What makes a better nanobody against an actinomycete acyl-CoA thioesterase

The target is an acyl-CoA thioesterase from Actinomycetes, possibly just one domain of the protein. The site is a helical stretch with exposed hydrophobic and acidic side chains, bordered by strands and loops.

Target sequence: MGFTHRVRVRYGDCDMQGVVFNANYLGFVDDAMDVWLRGVLGENYTEGFDYAVKKAGIEWVSPARHGEEIEVSPEVIRWGRTSFDVGVRLDVGDRAVCRAELTFVCIDHDSYRPIPVPEHVRAALS

Starting nanobody (VHH, 121 residues): EVQLLESGGGEVQPGGSLRLSCAASGFTFRDYLMHWYRQAPGKQREWVSTISRGGLTAYASSVKGRFTISRDNAKNTLYLQMSSLRAEDTAVYYCAKNELPGEASANPDYWGQGTLVTVKP

The two are predicted to dock like this:
Amino acid sequence: MGFTHRVRVRYGDCDMQGVVFNANYLGFVDDAMDVWLRGVLGENYTEGFDYAVKKAGIEWVSPARHGEEIEVSPEVIRWGRTSFDVGVRLDVGDRAVCRAELTFVCIDHDSYRPIPVPEHVRAALS
Amino acid sequence: EVQLLESGGGEVQPGGSLRLSCAASGFTFRDYLMHWYRQAPGKQREWVSTISRGGLTAYASSVKGRFTISRDNAKNTLYLQMSSLRAEDTAVYYCAKNELPGEASANPDYWGQGTLVTVKP
């Protein structure tokens, strides 16, 4: 079952030509990630699950414009022992707008060393 | 109260490097996108770089490949590593954030006092 978070592009998101500033896609990804993880792992997911972002990347494919609705769709695309990768698709209809990828490393709260992905996290995000 | 305190500016020769820091307080730093802007003499303030909560980064075309934004959430500090500096990089550099956590707005609501970077001709 997929998750999609919808964002309406507003004037404040855009440059003078009505094209979304590249920096604002970062906020769209962050917001979708937060809504998704809270919905799947609970409102306080950051207290019961410690992690670090090891790697984050974003590719701009084609710009979104004022008045368009962006669909932001995160999903786990790879599982490792202590890490997992989340791919994030940003689309306007069938048009690819942006692609992001984040690598999360699960860590021990006290030592900050990598630990295996907790089973409840793996189960909930699968 | 939100406070953003930039430091690390100074004079540098062309091709040189500087690291700017922004100490943040009065809000939960890790929940916010953080930005660097700059303002050259007689010019309007322009966006330089943004880093998201998740660590995604974006740069103005004029600085991409030369500047690196980073953050340390444990220290509530934002950084801008500048290298291969040019005369046109001379400006007051500002740390900035939006009003709300997770906000996607392009227009930051809070600004530091700035730190001056001068690249000698």
């Amino acid at each position: 079952m997929g998750f999609t978070h919808r964002v309406r592009v507003r004037y404040g998101d855009c440059d003078m030509q009505g094209v979304v500033f590249n920096a604002n896609y970062l906020g769209f990804v962050d917001d979708a990630m937060d809504v998704w993880l809270r919905g799947v792992l609970g409102e306080n997911y950051t207290e019961g699950f410690d992690y670090a972002v090891k790697k984050a990347g974003i590719e701009w494919v084609s710009p979104a414009r004022h008045g368009e609705e962006i669909e932001v769709s995160p999903e786990v695309i790879r599982w490792g022992r202590t890490s997992f990768d989340v791919g994030v698709r940003l689309d306007v209809g069938d048009r690819a707008v942006c692609r992001a990828e984040l690598t999360f490393v699960c860590i021990d709260h006290d030592s900050y060393r990598p630990i295996p992905v907790p089973e409840h996290v793996r189960a909930a995000l699968s | 109260e939100v406070q953003l305190l930039e430091s690390g500016g100074g004079e540098v020769q062309p091709g040189g490097s500087l690291r700017l820091s922004c100490a943040a307080s009065g809000f939960t730093f890790r929940d916010y996108l953080m930005h660097w802007y700059r303002q050259a003499p007689g010019k309007q303030r322009e966006w330089v770089s943004t880093i998201s909560r998740g660590g995604l980064t974006a740069y103005a075309s004029s600085v991409k490949g030369r500047f690196t934004i980073s953050r340390d959430n444990a220290k509530n500090t934002l950084y801008l590593q500048m290298s291969s500096l040019r005369a046109e990089d001379t400006a007051v550099y500002y740390c900035a954030k939006n009003e709300l956590p997770g906000e996607a707005s392009a227009n930051p609501d809070y600004w530091g006092q700035g730190t001056l970077v001068t690249v000698k001709p």

Numbering runs sequentially along each chain, without an antibody scheme. At the start, binder Leu33, Trp47, Thr50, Leu56 and Ala58 cover the surface around target Ala23 and Leu26, while Ser52, Arg53 and Gly54 of CDR2 hydrogen-bond to target Asp30. All structures and outcomes here are computed predictions, not measurements. Each design is built on the best one so far, which I call the template.

After L56V and A104D, the binder is predicted to hold the target far more loosely than the template does. Binder Leu56 normally lies against target Leu26, Val29, Ala56, Gly57 and Ala100, and Ala104 in CDR3 just grazes target Asn24 and Gly27. The variant has no reliable placement. Valine may be too short for that hydrophobic patch, or aspartate may be costly to bury against the helix, but the effects can't be separated.

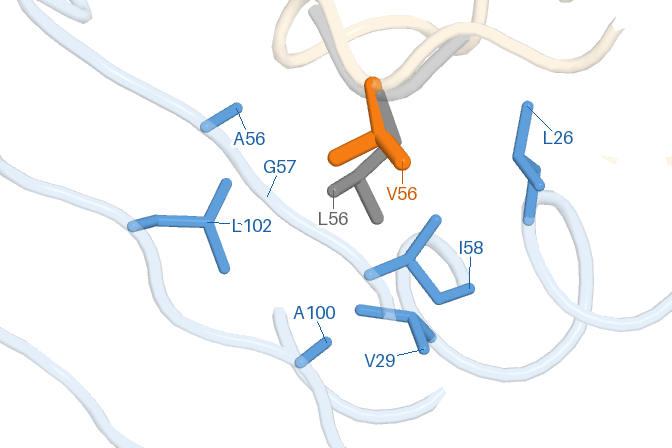
L56V laid onto the earlier pose near target Leu26, Val29 and Ala56, with the old side chain gray, the new one orange and target residues blue. Throughout, dashed lines are the polar contacts of just the one model drawn; the description keeps to bonds found in a majority of the models.

I'd call R53Y with A104S a heavy loser for predicted binding. Binder Arg53 engages target Asp30 through hydrogen bonds and a salt bridge, and no convincing complex emerges for the variant. Tyrosine can't supply the positive charge, which is a plausible cause, though the serine may contribute.

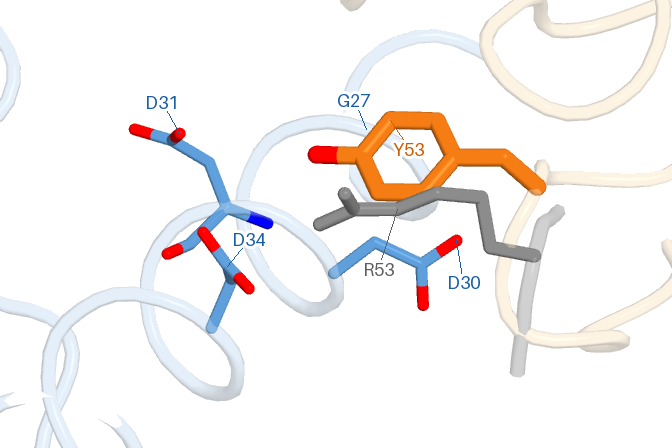
R53Y beside target Gly27, Asp30, Asp31 and Asp34.

A58K plus A104H versus the template: a large predicted advantage to the template. Binder Ala58, at the end of CDR2, rests on target Leu26 and Trp60, while Ala104 sits close to the helix. Both replacements are much bigger than alanine, so I suspect crowding, but there is no dependable pose to check that against.

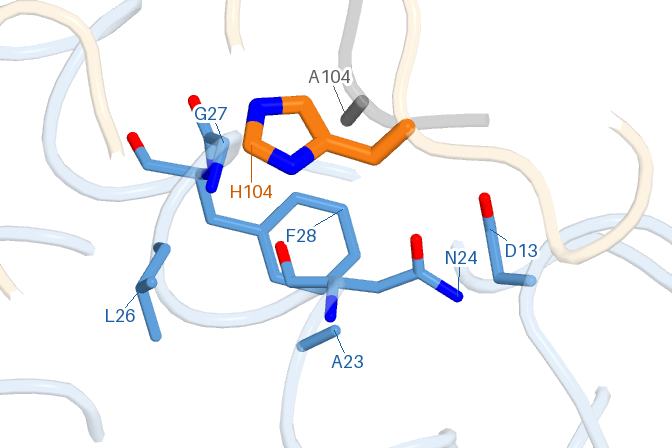
A104H laid onto the earlier pose, near target Ala23, Asn24 and Gly27.

Relative to the template, S52H is expected to bind far worse. Binder Ser52 touches target Leu26 and hydrogen-bonds to Asp30, and this change alone leaves the nanobody without a clear docking position. The likely reason is that a small hydroxyl fits between those residues and an imidazole ring doesn't.

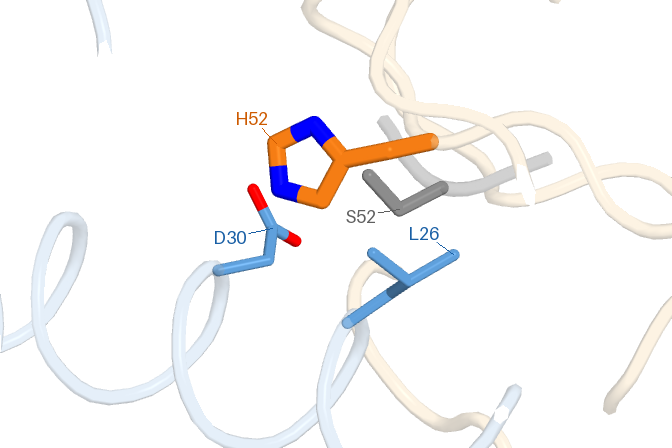
S52H with target Leu26 and Asp30.

With G54R, the binder is predicted to bind the target more readily. Glycine offers only a backbone hydrogen bond to target Asp30. Arginine forms a salt bridge with that aspartate, hydrogen-bonds to its backbone and lies against target Met33 and Leu102, although binder Ser52 loses its own bond to Asp30. A long side chain with a charged tip seems well suited to a spot where an acid borders hydrophobic residues. This design becomes the template.

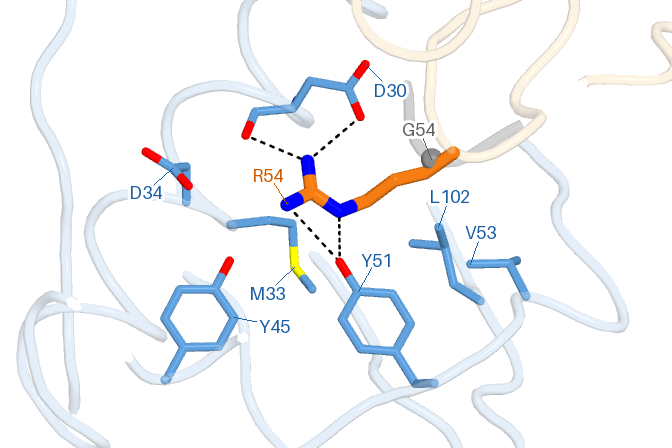
G54R among target Asp30, Met33, Tyr51 and Leu102.

After L56E and S105R, the modelled grip is far looser than the template's, and the pose is uncertain. Binder Leu56 sits in its hydrophobic patch, which now includes target Leu102, and the backbone of Ser105 in CDR3 hydrogen-bonds to target Asn24. Putting a carboxylate in that patch should carry a desolvation cost, though the bulky arginine could also disturb CDR3.

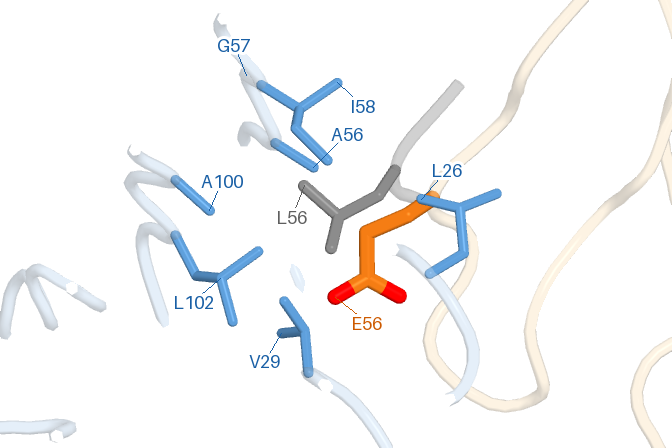
L56E facing target Leu26, Val29, Ala100 and Leu102.

I'd call E103S neutral for predicted binding. Neither glutamate nor serine at this CDR3 position keeps a lasting contact with the target, which probably explains the indifference. Neighbouring binder Ala104 picks up a contact with target Ala23, without evident benefit. The template keeps Glu103.

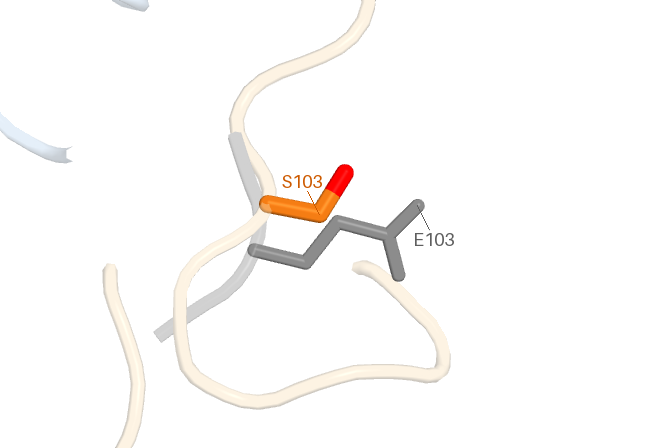
E103S, with no target residue near enough to draw.

T50M versus the template: the prediction favors the template by a wide margin. Binder Thr50 in CDR2 sits against target Ala23 and Leu26, in the middle of the interface, and the methionine variant finds no trustworthy pose. Methionine is chemically reasonable for such neighbours, so my guess is that its extra length disturbs how the surfaces seat together.

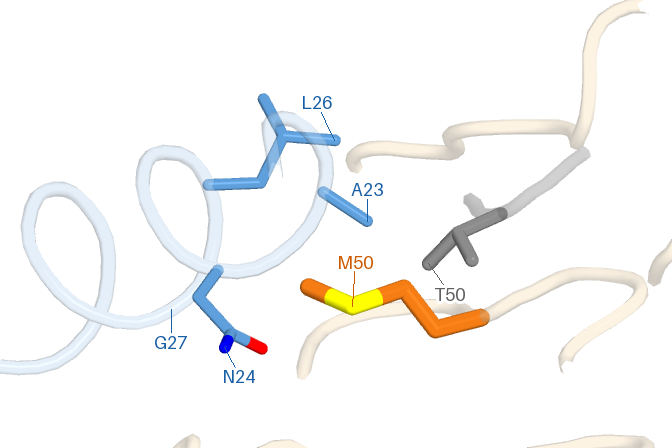
T50M next to target Ala23, Asn24, Leu26 and Gly27.

Relative to the template, L33M with A106L is expected to bind better. In CDR1, Leu33 touches only target Leu26 in the template, whereas methionine reaches Gly27 as well. In CDR3, position 106 trades target Phe21 for Met16. Elsewhere, binder Ser52 regains its hydrogen bond to target Asp30, Arg54 settles against the same aspartate, and Ala104 meets target Phe21. Flexible methionine may fit well over the flat spot that glycine leaves on the helix, but the credit belongs to the pair. Both changes enter the template.

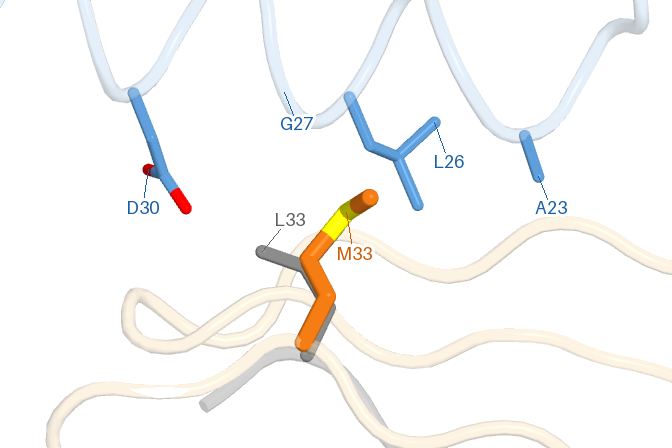
L33M over target Ala23, Leu26, Gly27 and Asp30.

With A58D and L100D, the modelled binder engages the target more readily than the template. The local contacts don't explain it: Asp58 only brushes target Asn22, Ala23, Leu26 and Trp60, where alanine rests on the last two, and CDR3 position 100 has no stable target contact before or after. Farther away, binder Arg30 in CDR1 gains hydrogen bonds to target His109 and Tyr112. Binder Arg54 gives up its salt bridge to target Asp30, its bond to that residue's backbone and its contact with target Met33, and now reaches target Asp50, Tyr51 and Val53. The benefit may therefore be indirect. Both aspartates are carried forward.

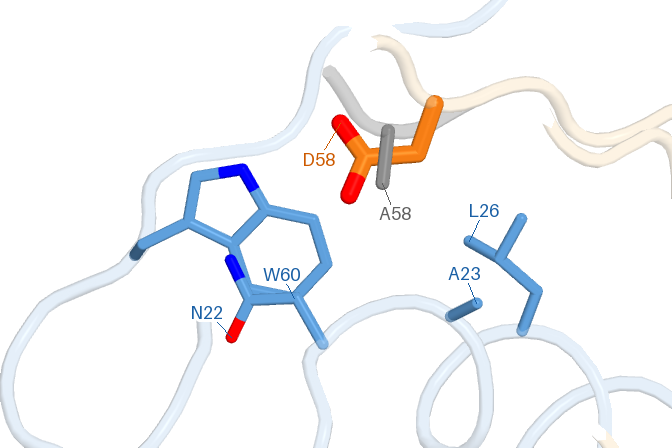
A58D near target Asn22, Ala23, Leu26 and Trp60.

After M33F and L56F, the predicted hold is far weaker than the template's. The nanobody adopts a different pose. Binder position 33 leaves target Leu26 and Gly27 for Ile77, and position 56 leaves target Leu26, Val29, Val53 and Leu102 for a surface around Ile77, Val88 and Arg89. I read this as the original site failing to accommodate both rings together, so the new contacts are no sign of progress.

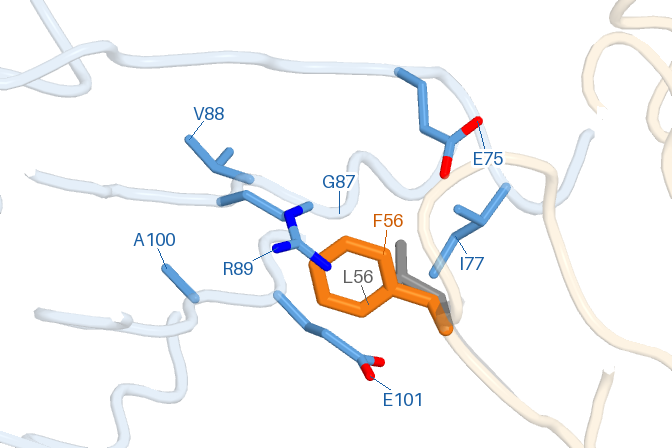
L56F with the old binder laid onto the new pose, near target Ile77, Val88, Arg89 and Glu101.

I'd call S52R with R53N a big loser for computed binding. In the template, binder Ser52 hydrogen-bonds to target Asp30, and Arg53 forms salt bridges with Asp30 and Asp31. The variant can't be placed with any certainty. It keeps the loop's net charge while moving the arginine one position over, which suggests that positive charge helps only where the side chain has room and points the right way.

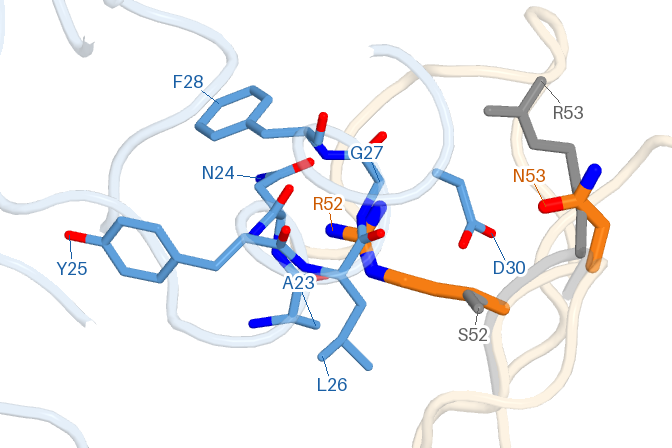
S52R and R53N laid onto the earlier pose, beside target Leu26, Gly27 and Asp30.

L56F plus A104F versus the template: predicted advantage to the template. Here Phe56 stays on the hydrophobic patch, keeping target Leu26, Val29 and Leu102 and exchanging Val53 for Ala56, Gly57, Ile58 and Ala100. Phe104 keeps alanine's contacts with target Phe21, Ala23 and Asn24. However, binder Met33 loses target Gly27, and framework Trp47 loses target Phe21 and Ala23. The rings may fit locally while propping open the neighbouring interface.

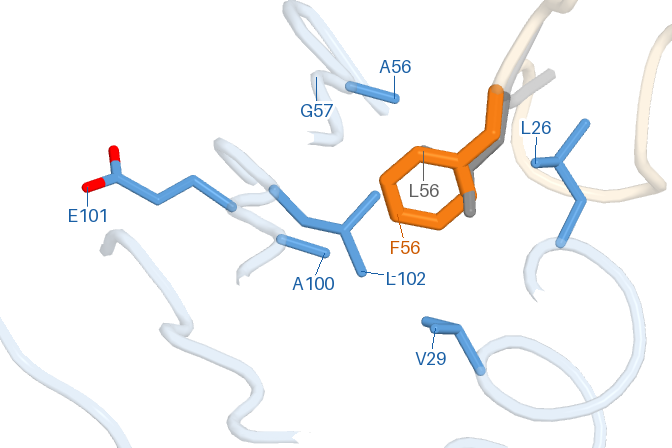
L56F against target Leu26, Val29, Ala56 and Leu102.

Relative to the template, T50M with R54M is predicted to bind far worse. Met50 adds target Leu26 to threonine's contact with Ala23. Met54 stays on target Asp30 and finds target Met33, Leu102 and Phe104, but lacks arginine's salt bridge to Asp50 and its hydrogen bonds to the Tyr51 and Val53 backbones. The pose shifts, and binder Arg30 loses its bonds to target His109 and Tyr112. Added hydrophobic contact apparently can't replace that polar network, although T50M is already damaging alone in an earlier template.

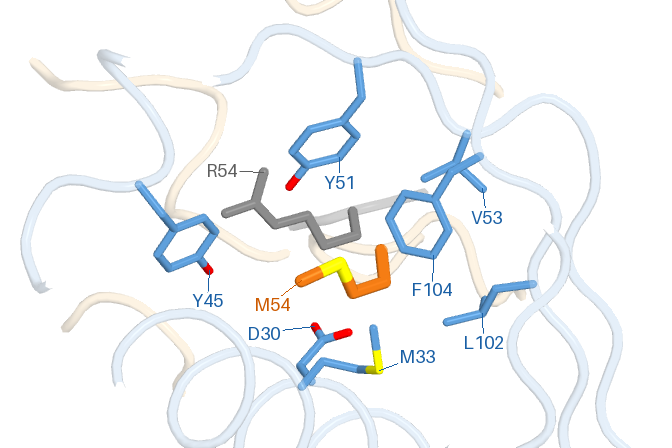
R54M among target Asp30, Met33, Leu102 and Phe104.

With R54G, a return to the starting residue, the binder is expected to bind far less readily. Glycine keeps only the backbone hydrogen bond to target Asp30, losing Asp50, Tyr51 and Val53. Binder Arg30 again loses its bonds to target His109 and Tyr112, and extra packing by binder Arg53 and Leu56 doesn't compensate. This change isolates Arg54, and suggests that it also helps hold CDR1 in position against the target loop.

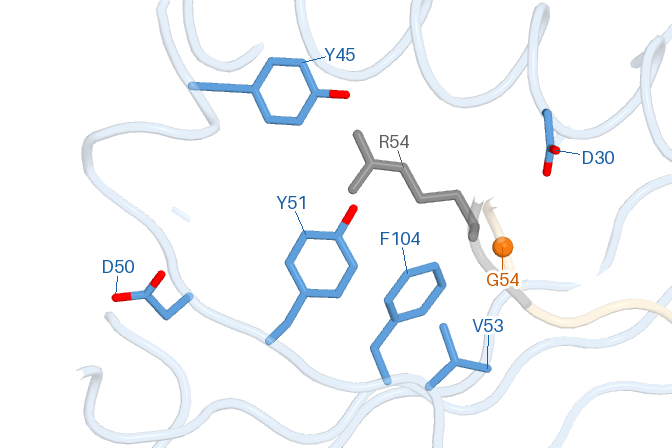
R54G near target Asp30, Asp50, Tyr51 and Val53.

After G55E and E103D, the binder is modelled as holding on far more loosely than the template, with no well-defined pose. Binder Gly55 in CDR2 only skims target Val53, as Glu103 does target Gly12 and Asn24, so lost contacts explain little. Since position 103 tolerates serine in an earlier template, I suspect that the CDR2 turn needs glycine's small size or flexibility, but this pair doesn't prove it.

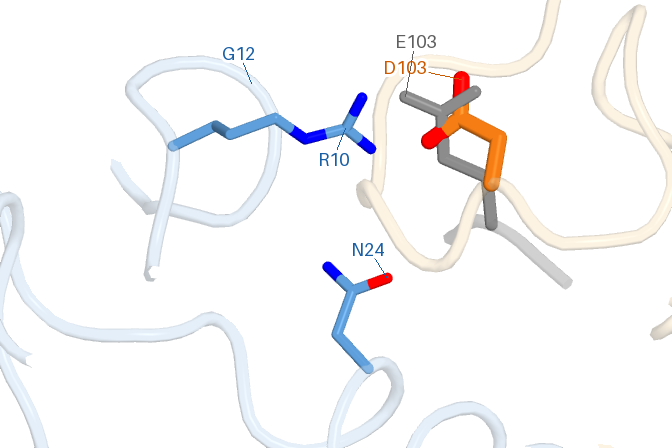
E103D laid onto the earlier pose, near target Arg10, Gly12 and Asn24.

The best design overall carries L33M, G54R, A58D, L100D and A106L. It is predicted to bind far better than the starting nanobody, and its interface is modelled with confidence.

Final sequence: EVQLLESGGGEVQPGGSLRLSCAASGFTFRDYMMHWYRQAPGKQREWVSTISRRGLTDYASSVKGRFTISRDNAKNTLYLQMSSLRAEDTAVYYCAKNEDPGEASLNPDYWGQGTLVTVKP

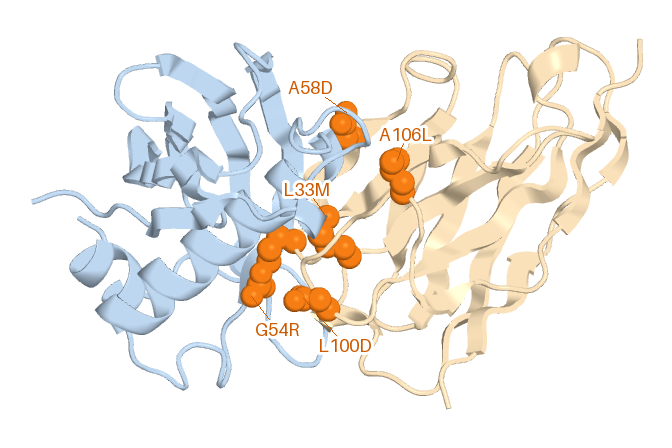
The final complex, with the target pale blue, the binder pale orange and the side chains that differ from the start as orange spheres.

The predictions favor a binder whose CDR2 meets the target's acids with well-placed polar groups: a small Ser52 bonding to target Asp30, Arg53 pairing with Asp30 and Asp31, and Arg54 reaching Asp50 and the adjoining strand backbone. Arg54 has the firmest support, since adding it alone helps and removing it alone hurts badly. At the edge, binder Arg30 bonds to target His109 and Tyr112, with framework Asn73 and Ala74 also against that tyrosine, though none of these binder positions is tested directly.

Around target Phe21, Ala23 and Leu26, the favored surface is framework Trp47 together with modestly sized binder side chains: Met33, Thr50, Leu56 and Ala104. Binder Met33, Leu106, Asp58 and Asp100 are supported only as members of pairs, and Leu106 ends up against target Asp15. The predictions argue most directly against larger residues at binder positions 50 and 52 and against losing Arg54. With less certainty, because the changes come in pairs, they also discourage replacing Arg53, Gly55 or Ala104, putting an aromatic ring at position 33, and making Leu56 shorter, charged or aromatic.